# Fitting an antibody to the strands of a DUF4783 protein

A binding site built from β-strands poses a mixed chemical problem. Exposed backbone groups need hydrogen-bond partners, nonpolar side chains favor cover, and charged groups resist being taken out of water. The site on the DUF4783 domain-containing protein from Mucilaginibacter combined these demands, and the binder set against it was an antibody Fv.

Target sequence: MKLLCFLFVFSLLAAQPKPADPVEKTLILLKQSSWAELCKAFAPNIDLAIMEDGNTYTKEQATAKTNAFFAKNEPFTVKLIHRVDSNPDYKFAVFVLTGKTGSYRTSCSVRNNNGLLQINELHIEMEKIK

Starting heavy-chain and light-chain variable domains: VH: QVQLVQSGAEVKKPGASVKVSCKASGYTFTSYLINWVRQAPGQGLEWMGDINAESGSTQYDKKFQGRVTMTRDTSISTAYMELSRLRSDDTAVYYCARSIRFKRMPKSFDVWGQGTTVTVSS VL: DIQMTQSPSFLSASVGDRVTITCRASQGVDLGVAWYQQKPEKAPKRLIYAFGFRESGVPSRFSGSGSGTEFTLTISSLQPEDFATYYCQQTINRISTFGQGTKLEIK

A model of the two together, with the target as the first chain:
Amino acid sequence: MKLLCFLFVFSLLAAQPKPADPVEKTLILLKQSSWAELCKAFAPNIDLAIMEDGNTYTKEQATAKTNAFFAKNEPFTVKLIHRVDSNPDYKFAVFVLTGKTGSYRTSCSVRNNNGLLQINELHIEMEKIK
Amino acid sequence: QVQLVQSGAEVKKPGASVKVSCKASGYTFTSYLINWVRQAPGQGLEWMGDINAESGSTQYDKKFQGRVTMTRDTSISTAYMELSRLRSDDTAVYYCARSIRFKRMPKSFDVWGQGTTVTVSS
Amino acid sequence: DIQMTQSPSFLSASVGDRVTITCRASQGVDLGVAWYQQKPEKAPKRLIYAFGFRESGVPSRFSGSGSGTEFTLTISSLQPEDFATYYCQQTINRISTFGQGTKLEIK
Repeated sequence: MKLLCFLFVFSLLAAQPKPADPVEKTLILLKQSSWAELCKAFAPNIDLAIMEDGNTYTKEQATAKTNAFFAKNEPFTVKLIHRVDSNPDYKFAVFVLTGKTGSYRTSCSVRNNNGLLQINELHIEMEKIK
Repeated sequence: QVQLVQSGAEVKKPGASVKVSCKASGYTFTSYLINWVRQAPGQGLEWMGDINAESGSTQYDKKFQGRVTMTRDTSISTAYMELSRLRSDDTAVYYCARSIRFKRMPKSFDVWGQGTTVTVSS
Repeated sequence: DIQMTQSPSFLSASVGDRVTITCRASQGVDLGVAWYQQKPEKAPKRLIYAFGFRESGVPSRFSGSGSGTEFTLTISSLQPEDFATYYCQQTINRISTFGQGTKLEIK
């Protein structure tokens, strides 16, 4: 009985999960078209630009604008094309989202905030395809 | 199409001031910073400062503080750079260039004006 | 006191050559450097930003790399239109600084 409990404790300690990767979490949400979960990750105030129009918005305002964009421009392919991990607090990432209406270069600044994804900046612009 | 169009060439005497305009089109003017960069003949690029087109907040390079004033008029999507007490070594091409005003994204200049030549001679 | 030092200041090369331009920052940068191409009597054009991310529409022969204080621009196979002056740029606390430039000429 005590030995079995001791082995369970060792197993749990040895199987500790890896630290969350905020870039990978963002990629998963985009690939799954999980817009509600993506928007839940917005900071309370987020810098959001969609095409050539942007501002600092509240989370609620940014959620409405992001949902409106994806309602008209749902992607069927999402690729991570660039990431910068040099900053210990925030990661910069660029995705290409491709759907029926075109391809979009989507840049973001993200972090792991106490185990949770936080998106502080999001920029969606037209990607020129050769 | 996104464009920055600058005012025409200027010839000034030492001690005068010059005010260069930069009119933006094809994007939401208040979403970006407008940067000013100059280039003396045969020389490299020199950043002078920027203005937040929404708030009007400015940041100047130390070299130009006290002589440069950057302003904007959001009603006509236009930024201005005024340089006072001109000297002959202020002879240069002056560029405006935009950058996104996000704090945690790289600040770099994706669209440039055509440049304005300012010649300071006696 | 932020400085960007480019090397070489002048580079002579032939069409088809591979060239590398180096930029050293006096301080580490968090978001990398940007690279610009400028042809005579033209405004600079952004090529690369954010630790080597290529601007949309820029040919794939242009690449950037680096970390910390040292950054490179590589052109893998020079074309006639690539002969120009190249500048690196960094930004720290909203202050931007350019390198001195590298003039790339045909051999």

Residues are numbered sequentially along each chain, without an antibody numbering scheme. In the starting model, heavy-chain CDR-H3 lay across the strands bearing target A49, F92 and E121, while CDR-H1 met target E52 to G54. The light chain reached target H82, V84 and their neighbors.

All structures, and all gains, losses and ties in binding, were computed rather than measured. Each variant was made from the current lead, the best design up to that point, and compared with it.

## 1. Heavy-chain P106L

Heavy-chain P106L was predicted to reduce binding. The proline, in CDR-H3, had rested against target F92, whereas the leucine variant could not be placed reliably. Leucine is also nonpolar, so proline's compact shape or its restraint on the backbone may have mattered.

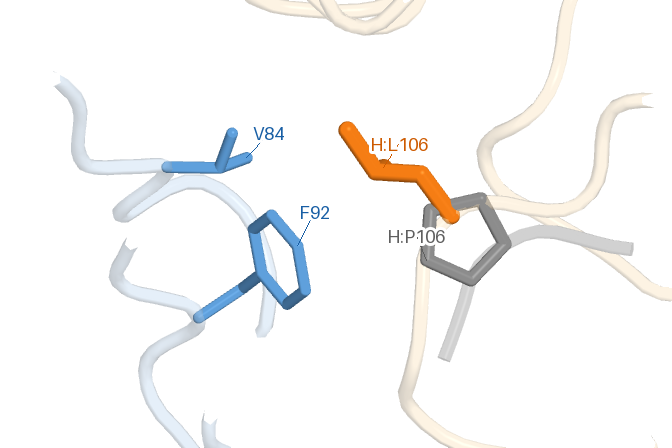
Heavy-chain P106L near target V84 and F92, with the old side chain in gray, the new one in orange and target residues in blue. Dashes in these pictures mark polar contacts in a single prediction; the text counts only contacts that most of the models share.

## 2. Heavy-chain K103S

Predicted engagement of the target waned with heavy-chain K103S. The backbone of this CDR-H3 lysine had hydrogen-bonded to target E121. Serine made its own hydrogen bond to that glutamate, but heavy-chain F102 and R104 stopped packing against it, and heavy-chain M105 lost its backbone bond to it. A new contact between heavy-chain F102 and target N55 apparently did not make up for this loosening of the loop's hold.

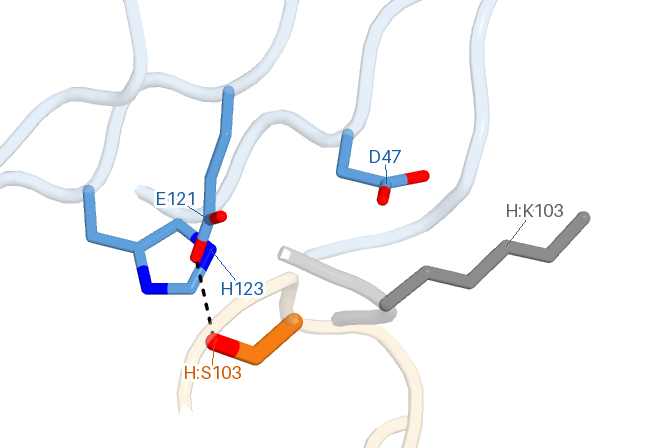
Heavy-chain K103S beside target D47, E121 and H123.

## 3. Heavy-chain P106S

With heavy-chain P106S, computed affinity fell far below that of the current lead. No dependable pose remained to show what replaced the proline's contact with target F92. Serine offers neither a constrained backbone nor much nonpolar surface, which could explain why it fared worse than leucine.

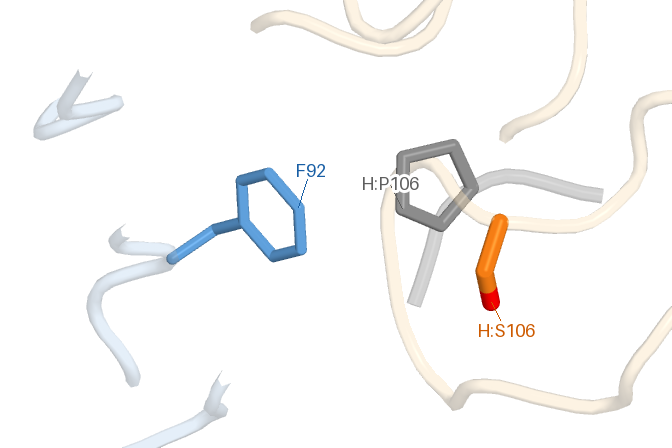
Heavy-chain P106S laid onto the earlier design's pose, next to target F92.

## 4. Heavy-chain F102S

The prediction for heavy-chain F102S was a large loss of binding. The CDR-H3 phenylalanine had covered target D47, L48, A49 and E121, while the serine variant's placement was uncertain. A broad ring can lie over both strand backbone and the carbon portions of side chains, and a small hydroxyl-bearing residue probably could not replace that cover.

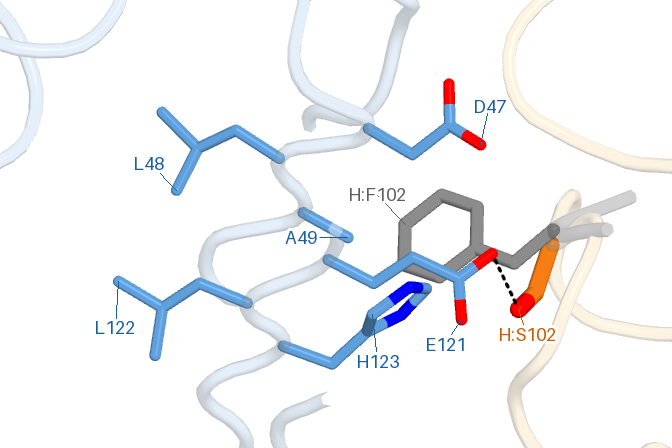
Heavy-chain F102S with target D47 to A49 and E121 to H123.

## 5. Light-chain R54Q

Modelled engagement by the light-chain R54Q variant persisted about unchanged, and the mutation was not kept. The CDR-L2 arginine had bonded through its backbone to target R105, whereas glutamine only grazed target K128. Light-chain F51 gained contact with target H82, while heavy-chain V2, Y27 and T28 lost contacts with target E52. The tie suggested that the arginine's charge contributed little.

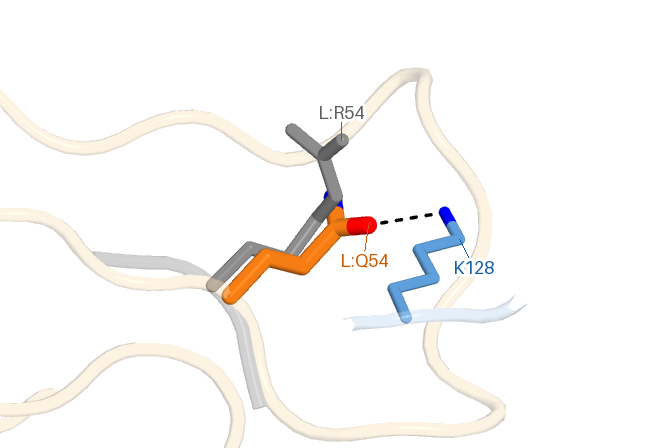
Light-chain R54Q near target K128, with the old binder laid onto the new pose.

## 6. Light-chain F53E

Light-chain F53E sharply decreased predicted affinity relative to the current lead. This CDR-L2 phenylalanine had lain against target I81, H82, V94 and R105, and the glutamate variant yielded no trustworthy pose. Despite the nearby target arginine, the patch was partly hydrophobic, so stripping water from a carboxylate there was a plausible cost.

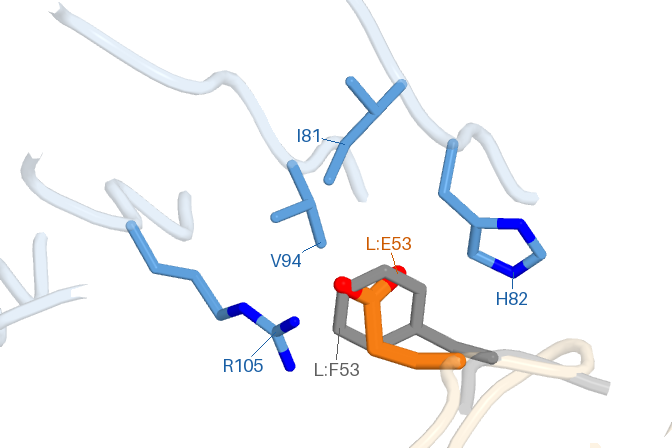
Light-chain F53E laid onto the earlier design's pose, among target I81, H82, V94 and R105.

## 7. Light-chain L31Y

Light-chain L31Y was predicted to enhance binding, and this variant became the current lead. The CDR-L1 leucine had made no consistent target contact, and tyrosine only brushed target V84. Nearby, however, light-chain D30 gained a hydrogen bond to target S86, and heavy-chain R104 met target F92.

Farther away, heavy-chain I100 moved from target H123 to A49, and heavy-chain Y27 and T28 lost contacts with target E52. The larger ring may have helped by settling its neighbors, since its own contact was slight.

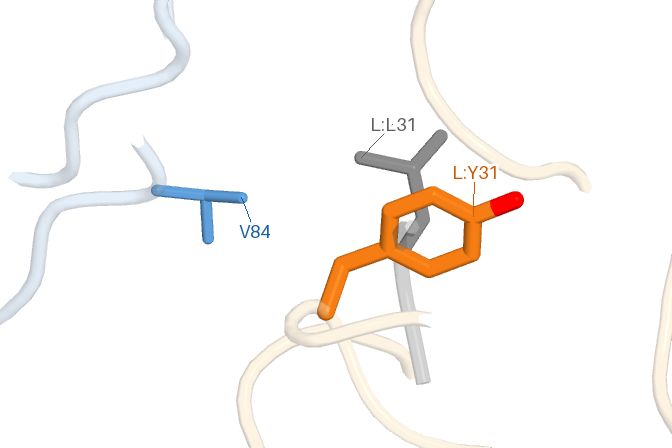
Light-chain L31Y near target V84, with the old binder laid onto the new pose.

## 8. Heavy-chain R104Y

Computed engagement weakened with heavy-chain R104Y. The CDR-H3 arginine had hydrogen-bonded to target Y90 and packed against target Y90, F92, S109, N120 and E121. Tyrosine preserved the backbone bond to target E121 and much of the packing, but lost the bond to target Y90 and the contacts with target F92 and S109.

Heavy-chain R101 and P106 picked up contacts with target T56 and F92, respectively, and heavy-chain I100 returned from target A49 to H123. Even so, arginine's flexible stem and polar tip seemed the better fit.

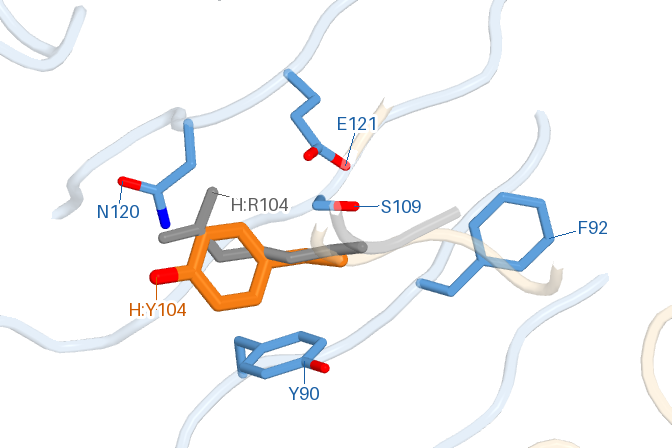
Heavy-chain R104Y with target Y90, F92, S109, N120 and E121.

## 9. Heavy-chain S99M

Heavy-chain S99M increased predicted affinity over the current lead and was carried forward with light-chain L31Y. Neither residue at this CDR-H3 position touched the target consistently. Elsewhere, heavy-chain T28 gained hydrogen bonds to the backbone of target E52, D53 and G54. The salt bridge from heavy-chain R98 to target E52 disappeared, as did packing by heavy-chain S31 on target G54 and heavy-chain I100 on target A49.

Methionine might have filled space within the antibody and adjusted the loops, but the contacts did not establish a cause.

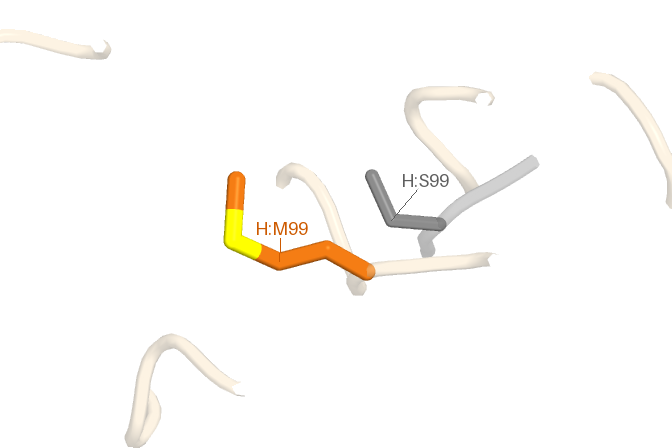
Heavy-chain S99M, with no target residue close enough to be drawn.

## 10. Heavy-chain G26K

Heavy-chain G26K had essentially no predicted effect on binding and was set aside. Glycine and lysine alike only skimmed target E52 from CDR-H1. The added positive charge formed no salt bridge, a reminder that opposite charges can be close without pairing.

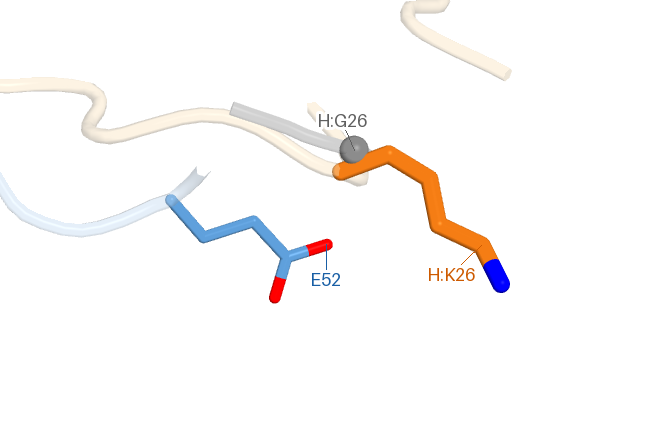
Heavy-chain G26K near target E52.

## 11. Light-chain Y31V

Engagement by the light-chain Y31V variant was predicted to decline. In the current lead, the tyrosine now packed against target V84 and F92, whereas valine scarcely reached target V84. Heavy-chain R104 also lost a salt bridge to target E121, and heavy-chain T28 rearranged its contacts. Valine was probably too short to span the nonpolar patch.

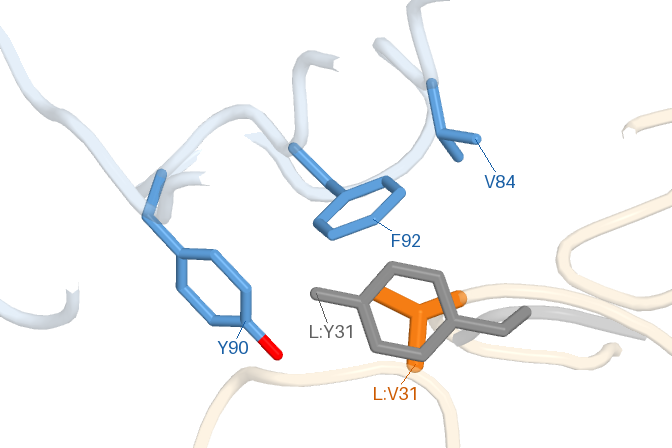
Light-chain Y31V with target V84, Y90 and F92.

## 12. Light-chain Y31I

With light-chain Y31I, modelled affinity decreased relative to the current lead. Isoleucine gave up the tyrosine's packing on target V84 and F92 and found no lasting contact of its own. Several heavy-chain contacts with target E52 returned, while others with target D53 and H123 were lost. Leucine, valine and isoleucine had all fared worse than tyrosine here, suggesting that hydrophobicity alone could not substitute for the ring's reach and shape.

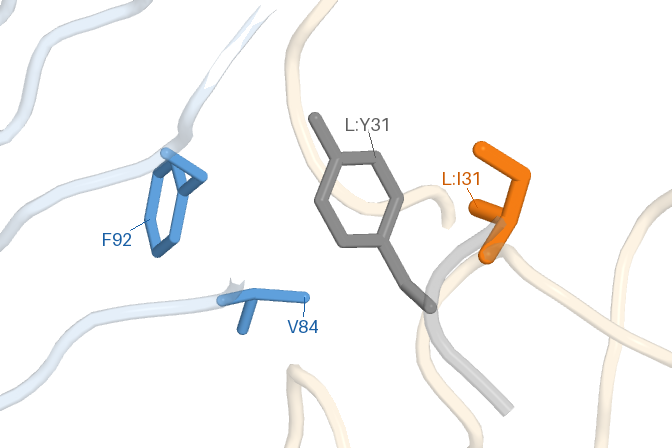
Light-chain Y31I beside target V84 and F92.

## 13. Heavy-chain Y32T

Heavy-chain Y32T was predicted to reduce binding greatly. This CDR-H1 tyrosine, which had bonded to target E52 in the starting design, made only glancing contact with target H123 in the current lead. Threonine made no persistent contact, and the pose shifted. Heavy-chain T28 lost its bonds to the backbone of target D53 and G54 and its packing on the latter, although light-chain F51 gained contact with target H82.

So large a penalty for so small a direct contact suggested that the tyrosine supported the surrounding loops.

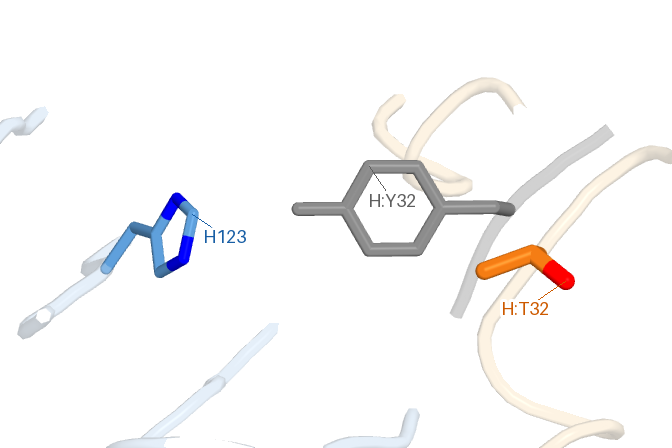
Heavy-chain Y32T near target H123.

## 14. Light-chain F53A

Predicted engagement intensified with light-chain F53A, which joined the current lead. Phenylalanine had packed against target I81, H82 and V94, and alanine retained only the histidine contact. Light-chain Y49 now met target F92, heavy-chain V2 met target E52, and heavy-chain T28 regained its backbone-to-backbone bond with that glutamate. Heavy-chain T28 gave up contacts with target D53 and G54, and heavy-chain R104 lost its salt bridge to target E121.

Removing bulk may have let the antibody seat more favorably. Because the ring proved dispensable here, the earlier glutamate penalty more likely came from introducing charge.

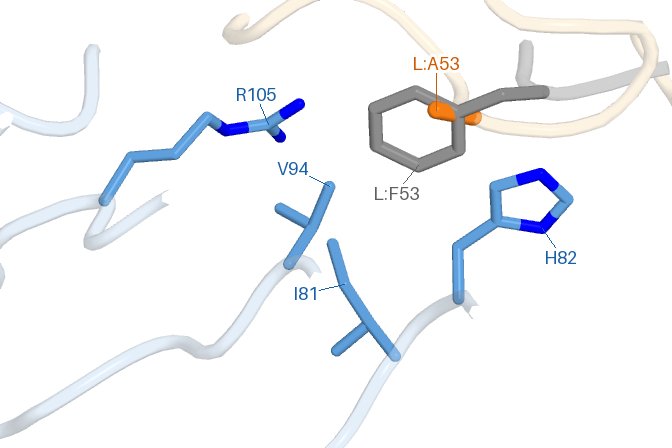
Light-chain F53A with target I81, H82, V94 and R105.

## 15. Heavy-chain Y27W

With heavy-chain Y27W, computed affinity roughly matched that of the current lead, so tyrosine stayed. Both aromatic residues lay against target E52 from CDR-H1, and the larger ring found no additional partner.

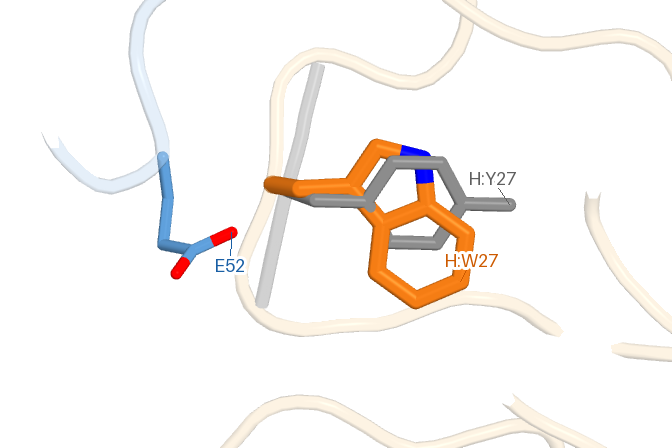
Heavy-chain Y27W beside target E52.

## The resulting design

The best design combined heavy-chain S99M with light-chain L31Y and F53A. It was predicted to bind far better than the starting antibody, and its interface was modelled with confidence.

Final sequences: VH: QVQLVQSGAEVKKPGASVKVSCKASGYTFTSYLINWVRQAPGQGLEWMGDINAESGSTQYDKKFQGRVTMTRDTSISTAYMELSRLRSDDTAVYYCARMIRFKRMPKSFDVWGQGTTVTVSS VL: DIQMTQSPSFLSASVGDRVTITCRASQGVDYGVAWYQQKPEKAPKRLIYAFGARESGVPSRFSGSGSGTEFTLTISSLQPEDFATYYCQQTINRISTFGQGTKLEIK

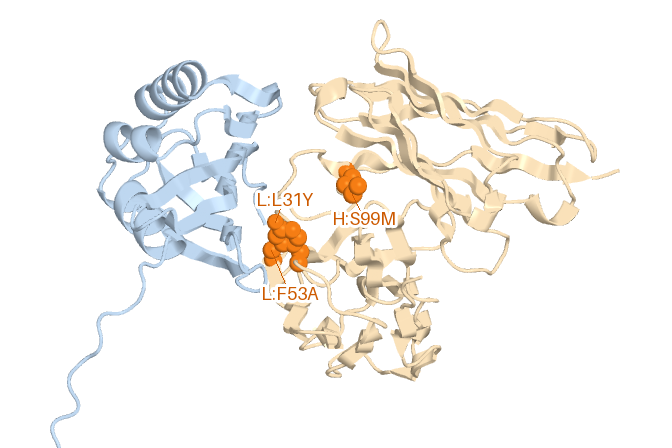
The whole final complex, with the target in pale blue, the binder in pale orange and the side chains that differ from the start as orange spheres.

## What this target wants from a binder

The predictions favored an interface centered on heavy-chain CDR-H3, where K103, R104 and M105 made backbone bonds to target E121. In that loop they preferred aromatic F102 over target D47 to A49, lysine over serine at 103, flexible R104 beside target Y90 and N120, and proline at 106 against target F92. They also favored heavy-chain M99 and Y32, probably as structural supports. Heavy-chain T28 and R98 held target E52 in the final model, while added charge or bulk at heavy-chain positions 26 and 27 brought no benefit.

On the light chain, the predictions favored tyrosine at 31, reaching target V84 and F92, and a small, uncharged alanine at 53 against target H82. They argued against aliphatic residues at light-chain 31, glutamate at light-chain 53, leucine at heavy-chain 106, and small polar replacements for heavy-chain Y32, F102 or P106.